Q: The target is phospholipase A2 from Aspergillus, with this sequence: MKANSFLIALLPTALAIPLPTPNEGATSLSESQRLQSITDELMFGLELPDFTARREANDPPQLDWYSDGCTRAPSNPLGFPFQRACERHDFGYQNYRIQGRFTKAAKAQIDLRFKEDLYYQCELGRAVGICKKLARLYYRASGRHGGKDAAKRRELDELL

The starting design is an 86-residue minibinder: MTPEERRILEEMKALLEYILERGGPPTPEERERFRRLLAAYQGVNPYFESAEAWLFFLDKAGGDPAERRETLETMIEIVEDELARA

Computed backbone of the complex, before any changes:
Amino acid sequence: MKANSFLIALLPTALAIPLPTPNEGATSLSESQRLQSITDELMFGLELPDFTARREANDPPQLDWYSDGCTRAPSNPLGFPFQRACERHDFGYQNYRIQGRFTKAAKAQIDLRFKEDLYYQCELGRAVGICKKLARLYYRASGRHGGKDAAKRRELDELL
Amino acid sequence: MTPEERRILEEMKALLEYILERGGPPTPEERERFRRLLAAYQGVNPYFESAEAWLFFLDKAGGDPAERRETLETMIEIVEDELARA
């Protein structure tokens, strides 16, 4: 199990396909497919603290880790650490766009994960009910205004 | 909490309640008044650490009638929670 998941090396494949590197990484997923699989694990398979650890390590470095926090919105309202949730939300949008996978369905899944992440942060602190009301405002704003264009946009503030 | 901090929070609450009861979007004057109240508030509670946060929510109340009530009510509850800490 681990041997298969760790080594891109030495996986010859019958990829007589265009760029089959005839030898090492060839049996395996292409680099693009590998990065897509890792993106999805980071986005949907990890709890938020584990994602944050990967982000802080830039691991893997081939993905886009840039975030300015909660773009055009408060990052840590009321001391709630919404910044970490916004960082994963940015990660999802950016990498899905780069990978040519940023569909309406993907956006909806990324936005739903964003709500889950915000709620997770709320449950760690005080005033959970108030925190979740703020979280719903953030989630609704991203669903309504975020990702309307293909390029790098968060439109939360532009539609006020 | 100091008396001045309490006074500022009460003015924030009163302004938000007025906008909620009156209906319609916040006016530019109301937005500026709220901004000044935020800038004057010097309590240690991180809730109020960034005026940008609060102005973002106030602007959302002006931009989406379907969510205006929920947004203003949430902002009022946050101010009330801070007042209750005293």

All structures and binding outcomes here are predicted from computer models, not measured. How does the first candidate, with the binder changes E67F and D81H, fare?

A: It is predicted to bind more tightly than the starting design, which cannot be placed reliably on the target. Both changes lie in helix 4. The new Phe67 rests against the target's Leu137, Arg140 and Ala141, while His81 meets target Ile130. Replacing carboxylates with rings plausibly suits these largely nonpolar spots, though the two effects cannot be separated. This candidate becomes the baseline, the design on which further changes are made.

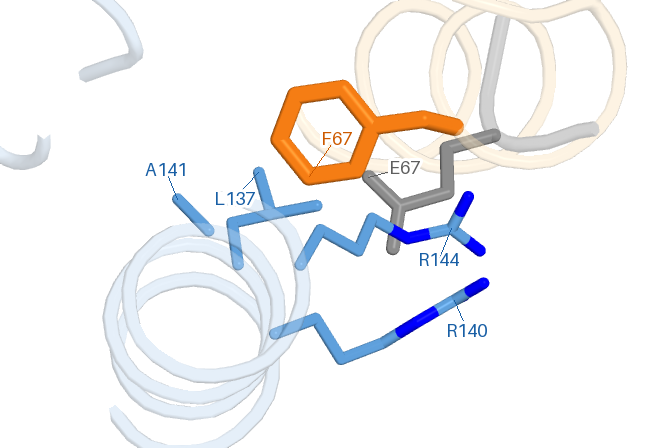
E67F is shown beside target Leu137, Arg140, Ala141 and Arg144, with the old side chain gray, the new one orange and target residues blue. These views use one predicted model apiece and draw its polar contacts as dashes; the text counts only contacts that most of the models share.

Q: What happens with G24E, A53T and K60V?

A: Predicted binding is stronger, and all three join the baseline. In helix 3, Lys60 has no lasting partner, whereas Val60 nestles against the target's Ala141, Arg144 and His145. Position 53 touches target Pro74 before and after, and loop position 24 stays out of the interface. Binder Phe57 also gains contact with target Ala141, and binder Asp64 forms a salt bridge with target Arg140. The compact, nonpolar valine is a plausible contributor, but it is not tested alone.

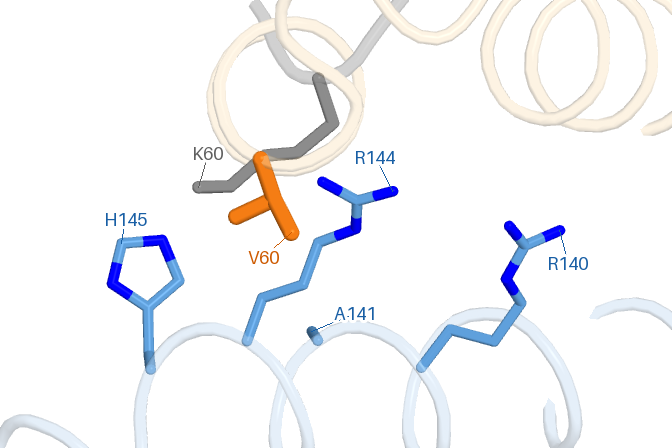
K60V is shown near target Arg140, Ala141, Arg144 and His145, with the old binder overlaid on the new pose.

Q: And F48M?

A: Predicted binding is essentially unchanged, so the baseline keeps Phe48. This loop residue lies against target Leu78, while methionine finds no consistent contact. That particular touch seems to add little in this setting.

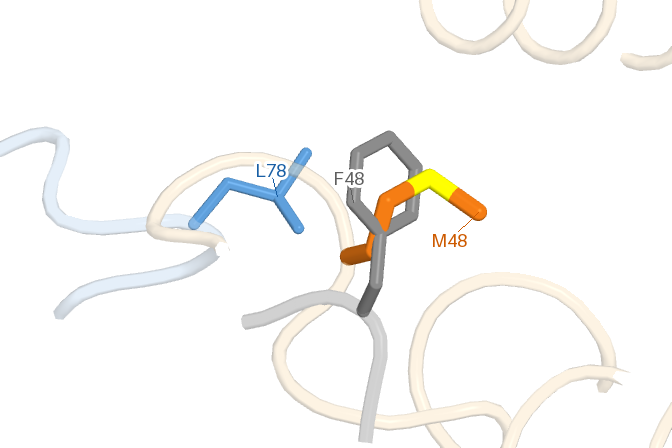
F48M is shown beside target Leu78, with the old binder overlaid on the new pose.

Q: What does T53Y do?

A: It is predicted to weaken binding, and Thr53 stays. From helix 3, tyrosine keeps threonine's contact with target Pro74 and also reaches Pro77, but binder Asp64 loses its salt bridge to target Arg140. A bulky ring against this target loop may nudge the binder enough to cost a more useful interaction elsewhere.

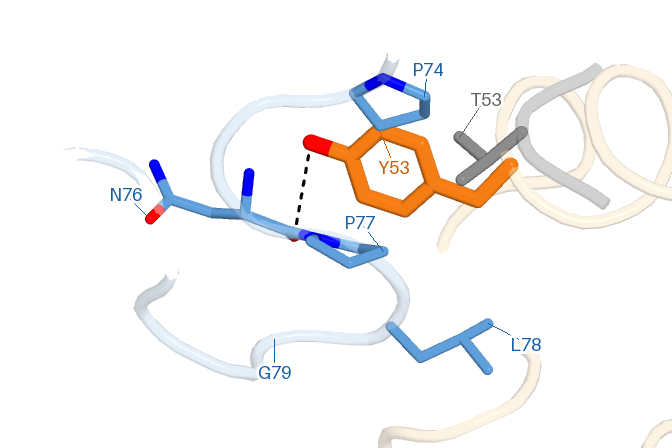
T53Y appears with target Pro74, Asn76, Pro77 and Leu78, the old binder superimposed on the new pose.

Q: How about Y47T?

A: This candidate scores above the baseline and replaces it. Tyr47, in a binder loop, lies across the target's Asn76, Pro77 and Leu78, whereas threonine only grazes Leu78. Meanwhile, binder Glu49 gains a hydrogen bond to the backbone of that leucine, and binder Asp64 settles against target Arg144. The smaller side chain may let other residues seat better.

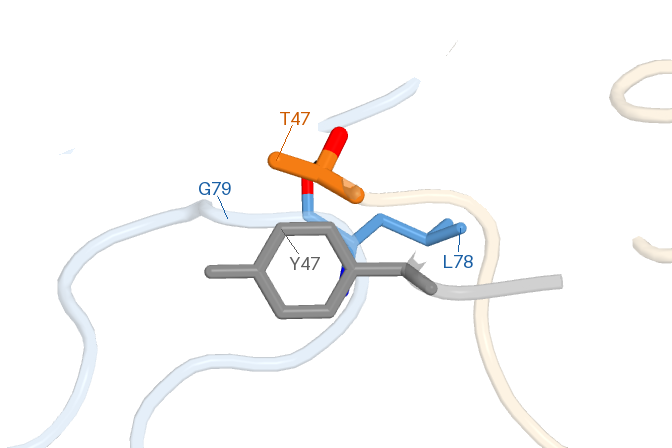
Y47T appears with target Leu78 and Gly79, the old binder superimposed on the new pose.

Q: What comes of combining E49W, W54Y and F56Q?

A: Predicted binding is much weaker, and none is kept. Trp49 lacks glutamate's hydrogen bond to the target's Leu78 backbone and only brushes that residue. In helix 3, Tyr54 hardly reaches target Leu78 and Leu134, both of which tryptophan covers. Gln56 keeps target Arg72 but loses Ala73, and binder Phe67 comes away from target Ala141. The nonpolar fit seems to loosen in several places at once.

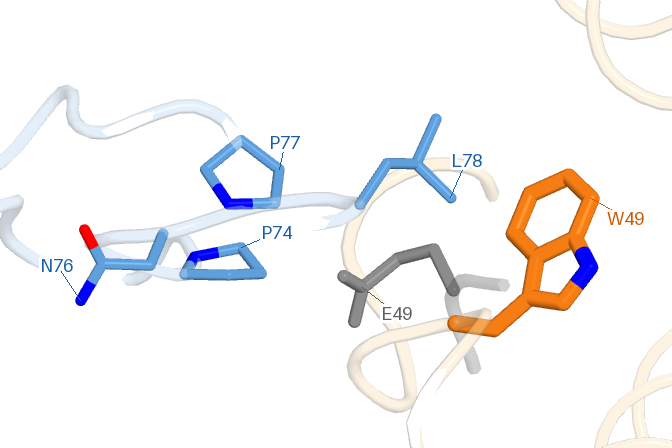
E49W is shown against target Pro74, Asn76, Pro77 and Leu78.

Q: What is the effect of E77K?

A: It is predicted to destabilize the complex severely and is dropped. Glu77, in helix 4, lies against target Lys133 and forms a salt bridge with it. With lysine there, the binder has no reliable placement. The likely cause is that an attraction becomes a repulsion between positive charges.

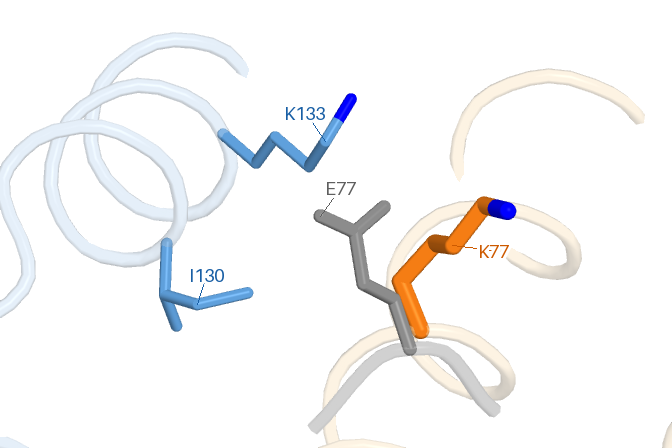
E77K is shown next to target Ile130 and Lys133.

Q: And V60S, D64Q and E70F together?

A: The candidate scores far below the baseline, which stands. In the baseline, Val60 touches target Ala141 and His145, Asp64 pairs with target Arg140 and Arg144, and Glu70 in helix 4 pairs with target Arg136 and Arg140. After the changes, no trustworthy arrangement emerges. Stripping acids from opposite an arginine cluster probably hurts, though the small, polar serine may share the blame.

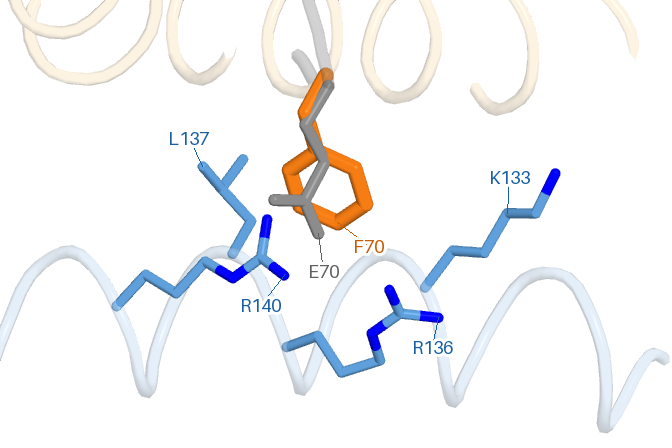
E70F is drawn with target Lys133, Arg136, Leu137 and Arg140.

Q: What about E49D, V60L and E70R?

A: This candidate is predicted to bind far more weakly and is set aside. Its position on the target is too uncertain to read new contacts. Arg70 would put a positive charge where glutamate pairs with target Arg136 and Arg140. Asp49 shortens the side chain that reaches the target's Leu78 backbone, and Leu60 adds bulk by target Ala141. Any of these could contribute.

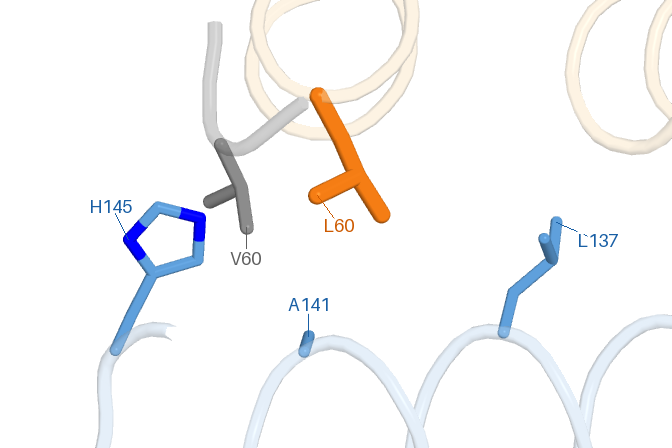
V60L is drawn with target Leu137, Ala141 and His145.

Q: How do E49F and E70Q fare?

A: They are predicted to weaken binding, so neither is adopted. Phe49 still touches target Leu78 but cannot hydrogen-bond to its backbone. Gln70 offers target Arg140 a hydrogen bond in place of glutamate's salt bridges to Arg136 and Arg140. Binder Trp54 also loses target Leu134, and binder Val60 loses target His145. A neutral amide may be an incomplete substitute for the acid, although the change at 49 clouds that reading.

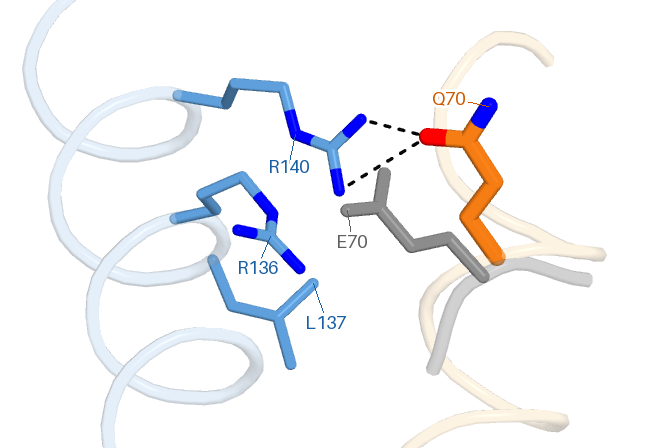
E70Q is shown among target Arg136, Leu137 and Arg140.

Q: What does F67H do?

A: Predicted binding is far weaker, and Phe67 stays. Phenylalanine spans the target's Leu137, Arg140, Ala141 and Arg144, while histidine retains only Arg140. The binder shifts: its Phe57 and Gly63 pick up contacts, but its Trp54 leaves target Leu134 and its Val60 leaves target Ala141. The site appears to prefer a larger, nonpolar ring, which can also lie along the hydrocarbon stems of arginines.

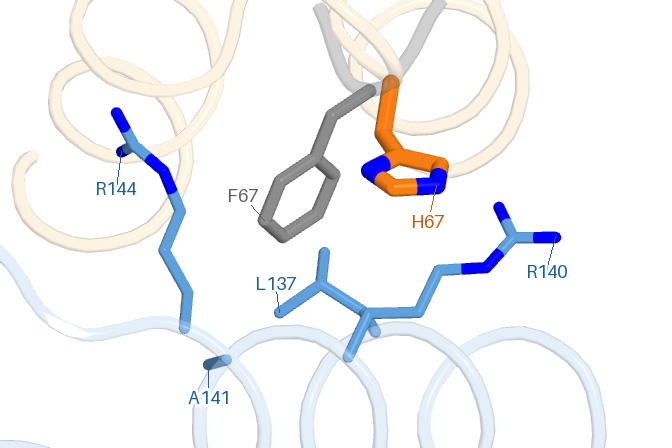
F67H is shown among target Leu137, Arg140, Ala141 and Arg144.

Q: And P26A, T47S and E49P?

A: Together they score far below the baseline and are discarded. Loop position 26 has no regular target partner either way. Ser47 loses threonine's faint touch on target Leu78, and Pro49 contacts that leucine without glutamate's hydrogen bond. Binder Trp54 parts from target Leu134, and the backbone of binder Val60 loses its hydrogen bond to target His145. These losses may add up, but they cannot be assigned to one change.

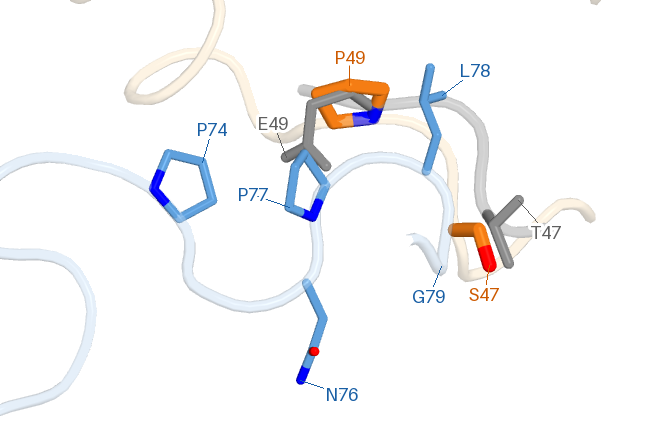
E49P and T47S appear beside target Pro74, Asn76, Pro77, Leu78 and Gly79.

Q: What happens with T47I and V60Y?

A: The pair is predicted to destabilize the complex greatly and is not kept. Ile47 reaches beyond target Leu78 to Phe80 and Ile130, while Tyr60 hydrogen-bonds to target His145 but lacks valine's contact with Ala141. The binder moves, gaining contacts along the target's Pro74 to Leu78 loop. It gives up the hydrogen bond from its Glu49, the contact of its Trp54 with target Leu134, and the salt bridge from its Asp64 to target Arg140. The new contacts apparently fail to repay that displacement.

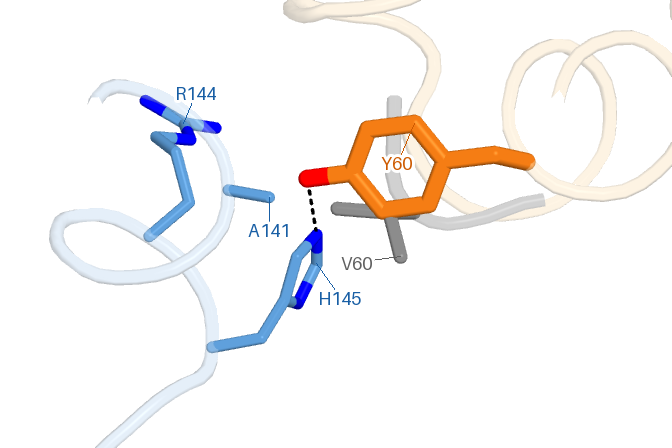
V60Y appears beside target Ala141, Arg144 and His145.

Q: How about A66S?

A: It is predicted to strengthen binding and enters the baseline. Ala66, in helix 4, only skims target Arg140, whereas serine hydrogen-bonds to it. Binder Glu49 also gains contact with target Pro77, though binder Val60 loses its backbone hydrogen bond to target His145. A hydroxyl seems to give the arginine another polar partner with little added bulk.

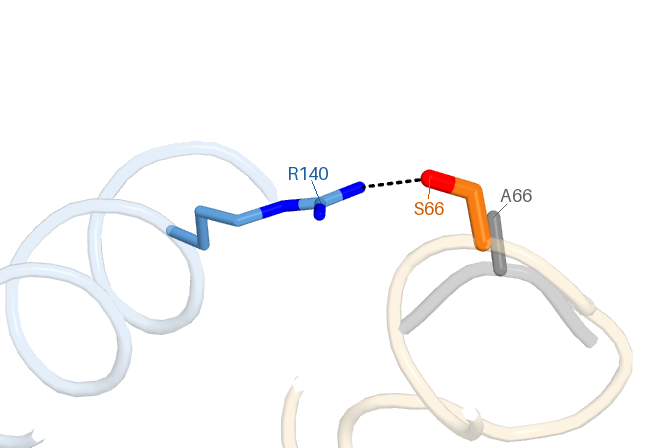
A66S is shown with target Arg140.

Q: What comes of F34L, E49P and E82Q?

A: The candidate is predicted to bind more tightly and becomes the baseline. Position 34, in helix 2, remains off the interface, and Gln82, in helix 4, gains a glancing touch on target Leu78. Pro49 keeps target Pro74 and Leu78 but loses Pro77 and glutamate's hydrogen bond. Binder Thr47 now sits against target Leu78, their backbones hydrogen-bonded. Elsewhere in the binder, Thr53 takes over from Phe56 at target Ala73, Val60 loses its backbone bond to target Arg144, and Phe67 leaves target Leu137.

Proline may stiffen the loop in a useful shape. Yet E49P also appears in the much weaker candidate with P26A and T47S, so any benefit seems to depend on the accompanying residues.

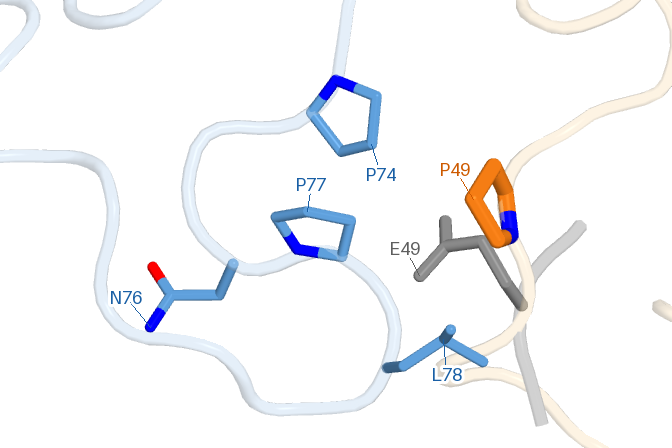
E49P is drawn with target Pro74, Asn76, Pro77 and Leu78.

Q: And F57L, V60D and E70R?

A: Predicted binding is much weaker, so the baseline holds. Leu57, in helix 3, keeps target Leu137 and Ala141 but misses Tyr138. Asp60 forms a salt bridge with target Arg144 while giving up Ala141 and His145. Arg70 forfeits glutamate's salt bridges and sits near the likewise positive target Arg140, which also loses its hydrogen bond with binder Ser66. Repulsion and thinner nonpolar contact probably both matter.

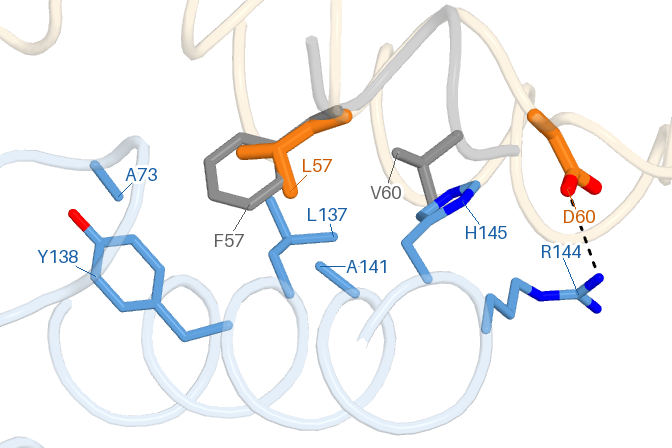
F57L and V60D are drawn with target Leu137, Tyr138, Ala141, Arg144 and His145.

Q: What does F48L do?

A: It scores below the baseline, and Phe48 remains. Both side chains touch target Leu78, so the local contacts do not explain the result. Farther away, binder Trp54 loses target Leu134 while binder Phe67 regains target Leu137, which hints at an indirect effect.

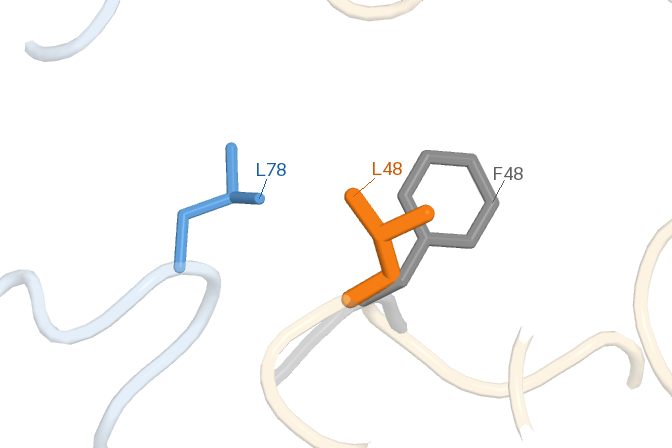
F48L is shown next to target Leu78.

Q: And W54V?

A: It is predicted to weaken binding and is left out. Tryptophan reaches from helix 3 to target Leu134, whereas valine makes no sustained contact, presumably because it is too short. Binder Pro49 also loses target Pro74, although binder Phe67 picks up target Leu137.

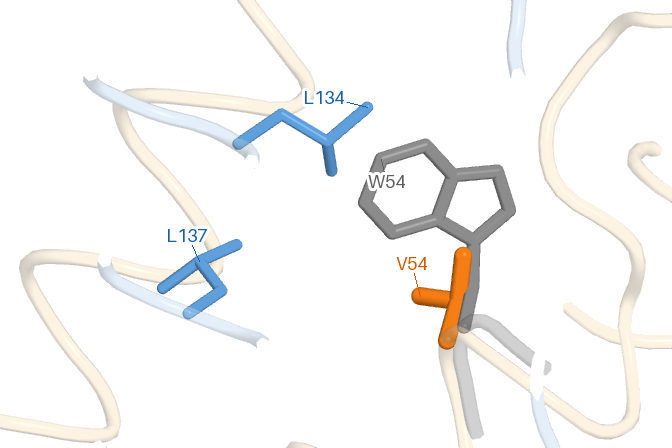
W54V is shown next to target Leu134 and Leu137.

Q: Which design comes out best overall?

A: The baseline reached with F34L, E49P and E82Q, which is predicted to bind far more tightly than the start. It also carries G24E, Y47T, A53T, K60V, A66S, E67F and D81H, and its interface is modelled with confidence.

Its sequence is: MTPEERRILEEMKALLEYILERGEPPTPEERERLRRLLAAYQGVNPTFPSAETWLFFLDVAGGDPSFRRETLETMIEIVEHQLARA

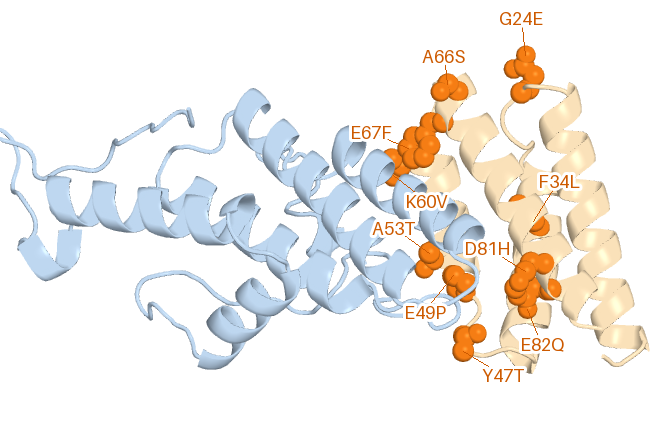
The whole final complex is shown with the target pale blue, the binder pale orange and side chains that differ from the start as orange spheres.

Q: What does this target want from a binder?

A: The predictions favor a nonpolar core bordered by acids. The binder's aromatic Trp54, Phe57 and Phe67 and compact Val60 cover the target's helical surface around Leu134, Leu137 and Ala141. Binder Asp64, Glu70 and Glu77 supply negative charge for the target's Lys133, Arg136, Arg140 and Arg144, and the small binder Ser66 adds a hydrogen bond. Against the target loop bearing Pro74 and Leu78, the favored set is Thr47, Phe48, Pro49 and Thr53, which combines close fit with a backbone hydrogen bond.

The predictions argue against a positive charge at binder position 77, histidine at 67, valine at 54, leucine at 48 and bulky tyrosine at 47 or 53. They also disfavor replacing Glu70 or Val60, though that evidence comes only from combined changes.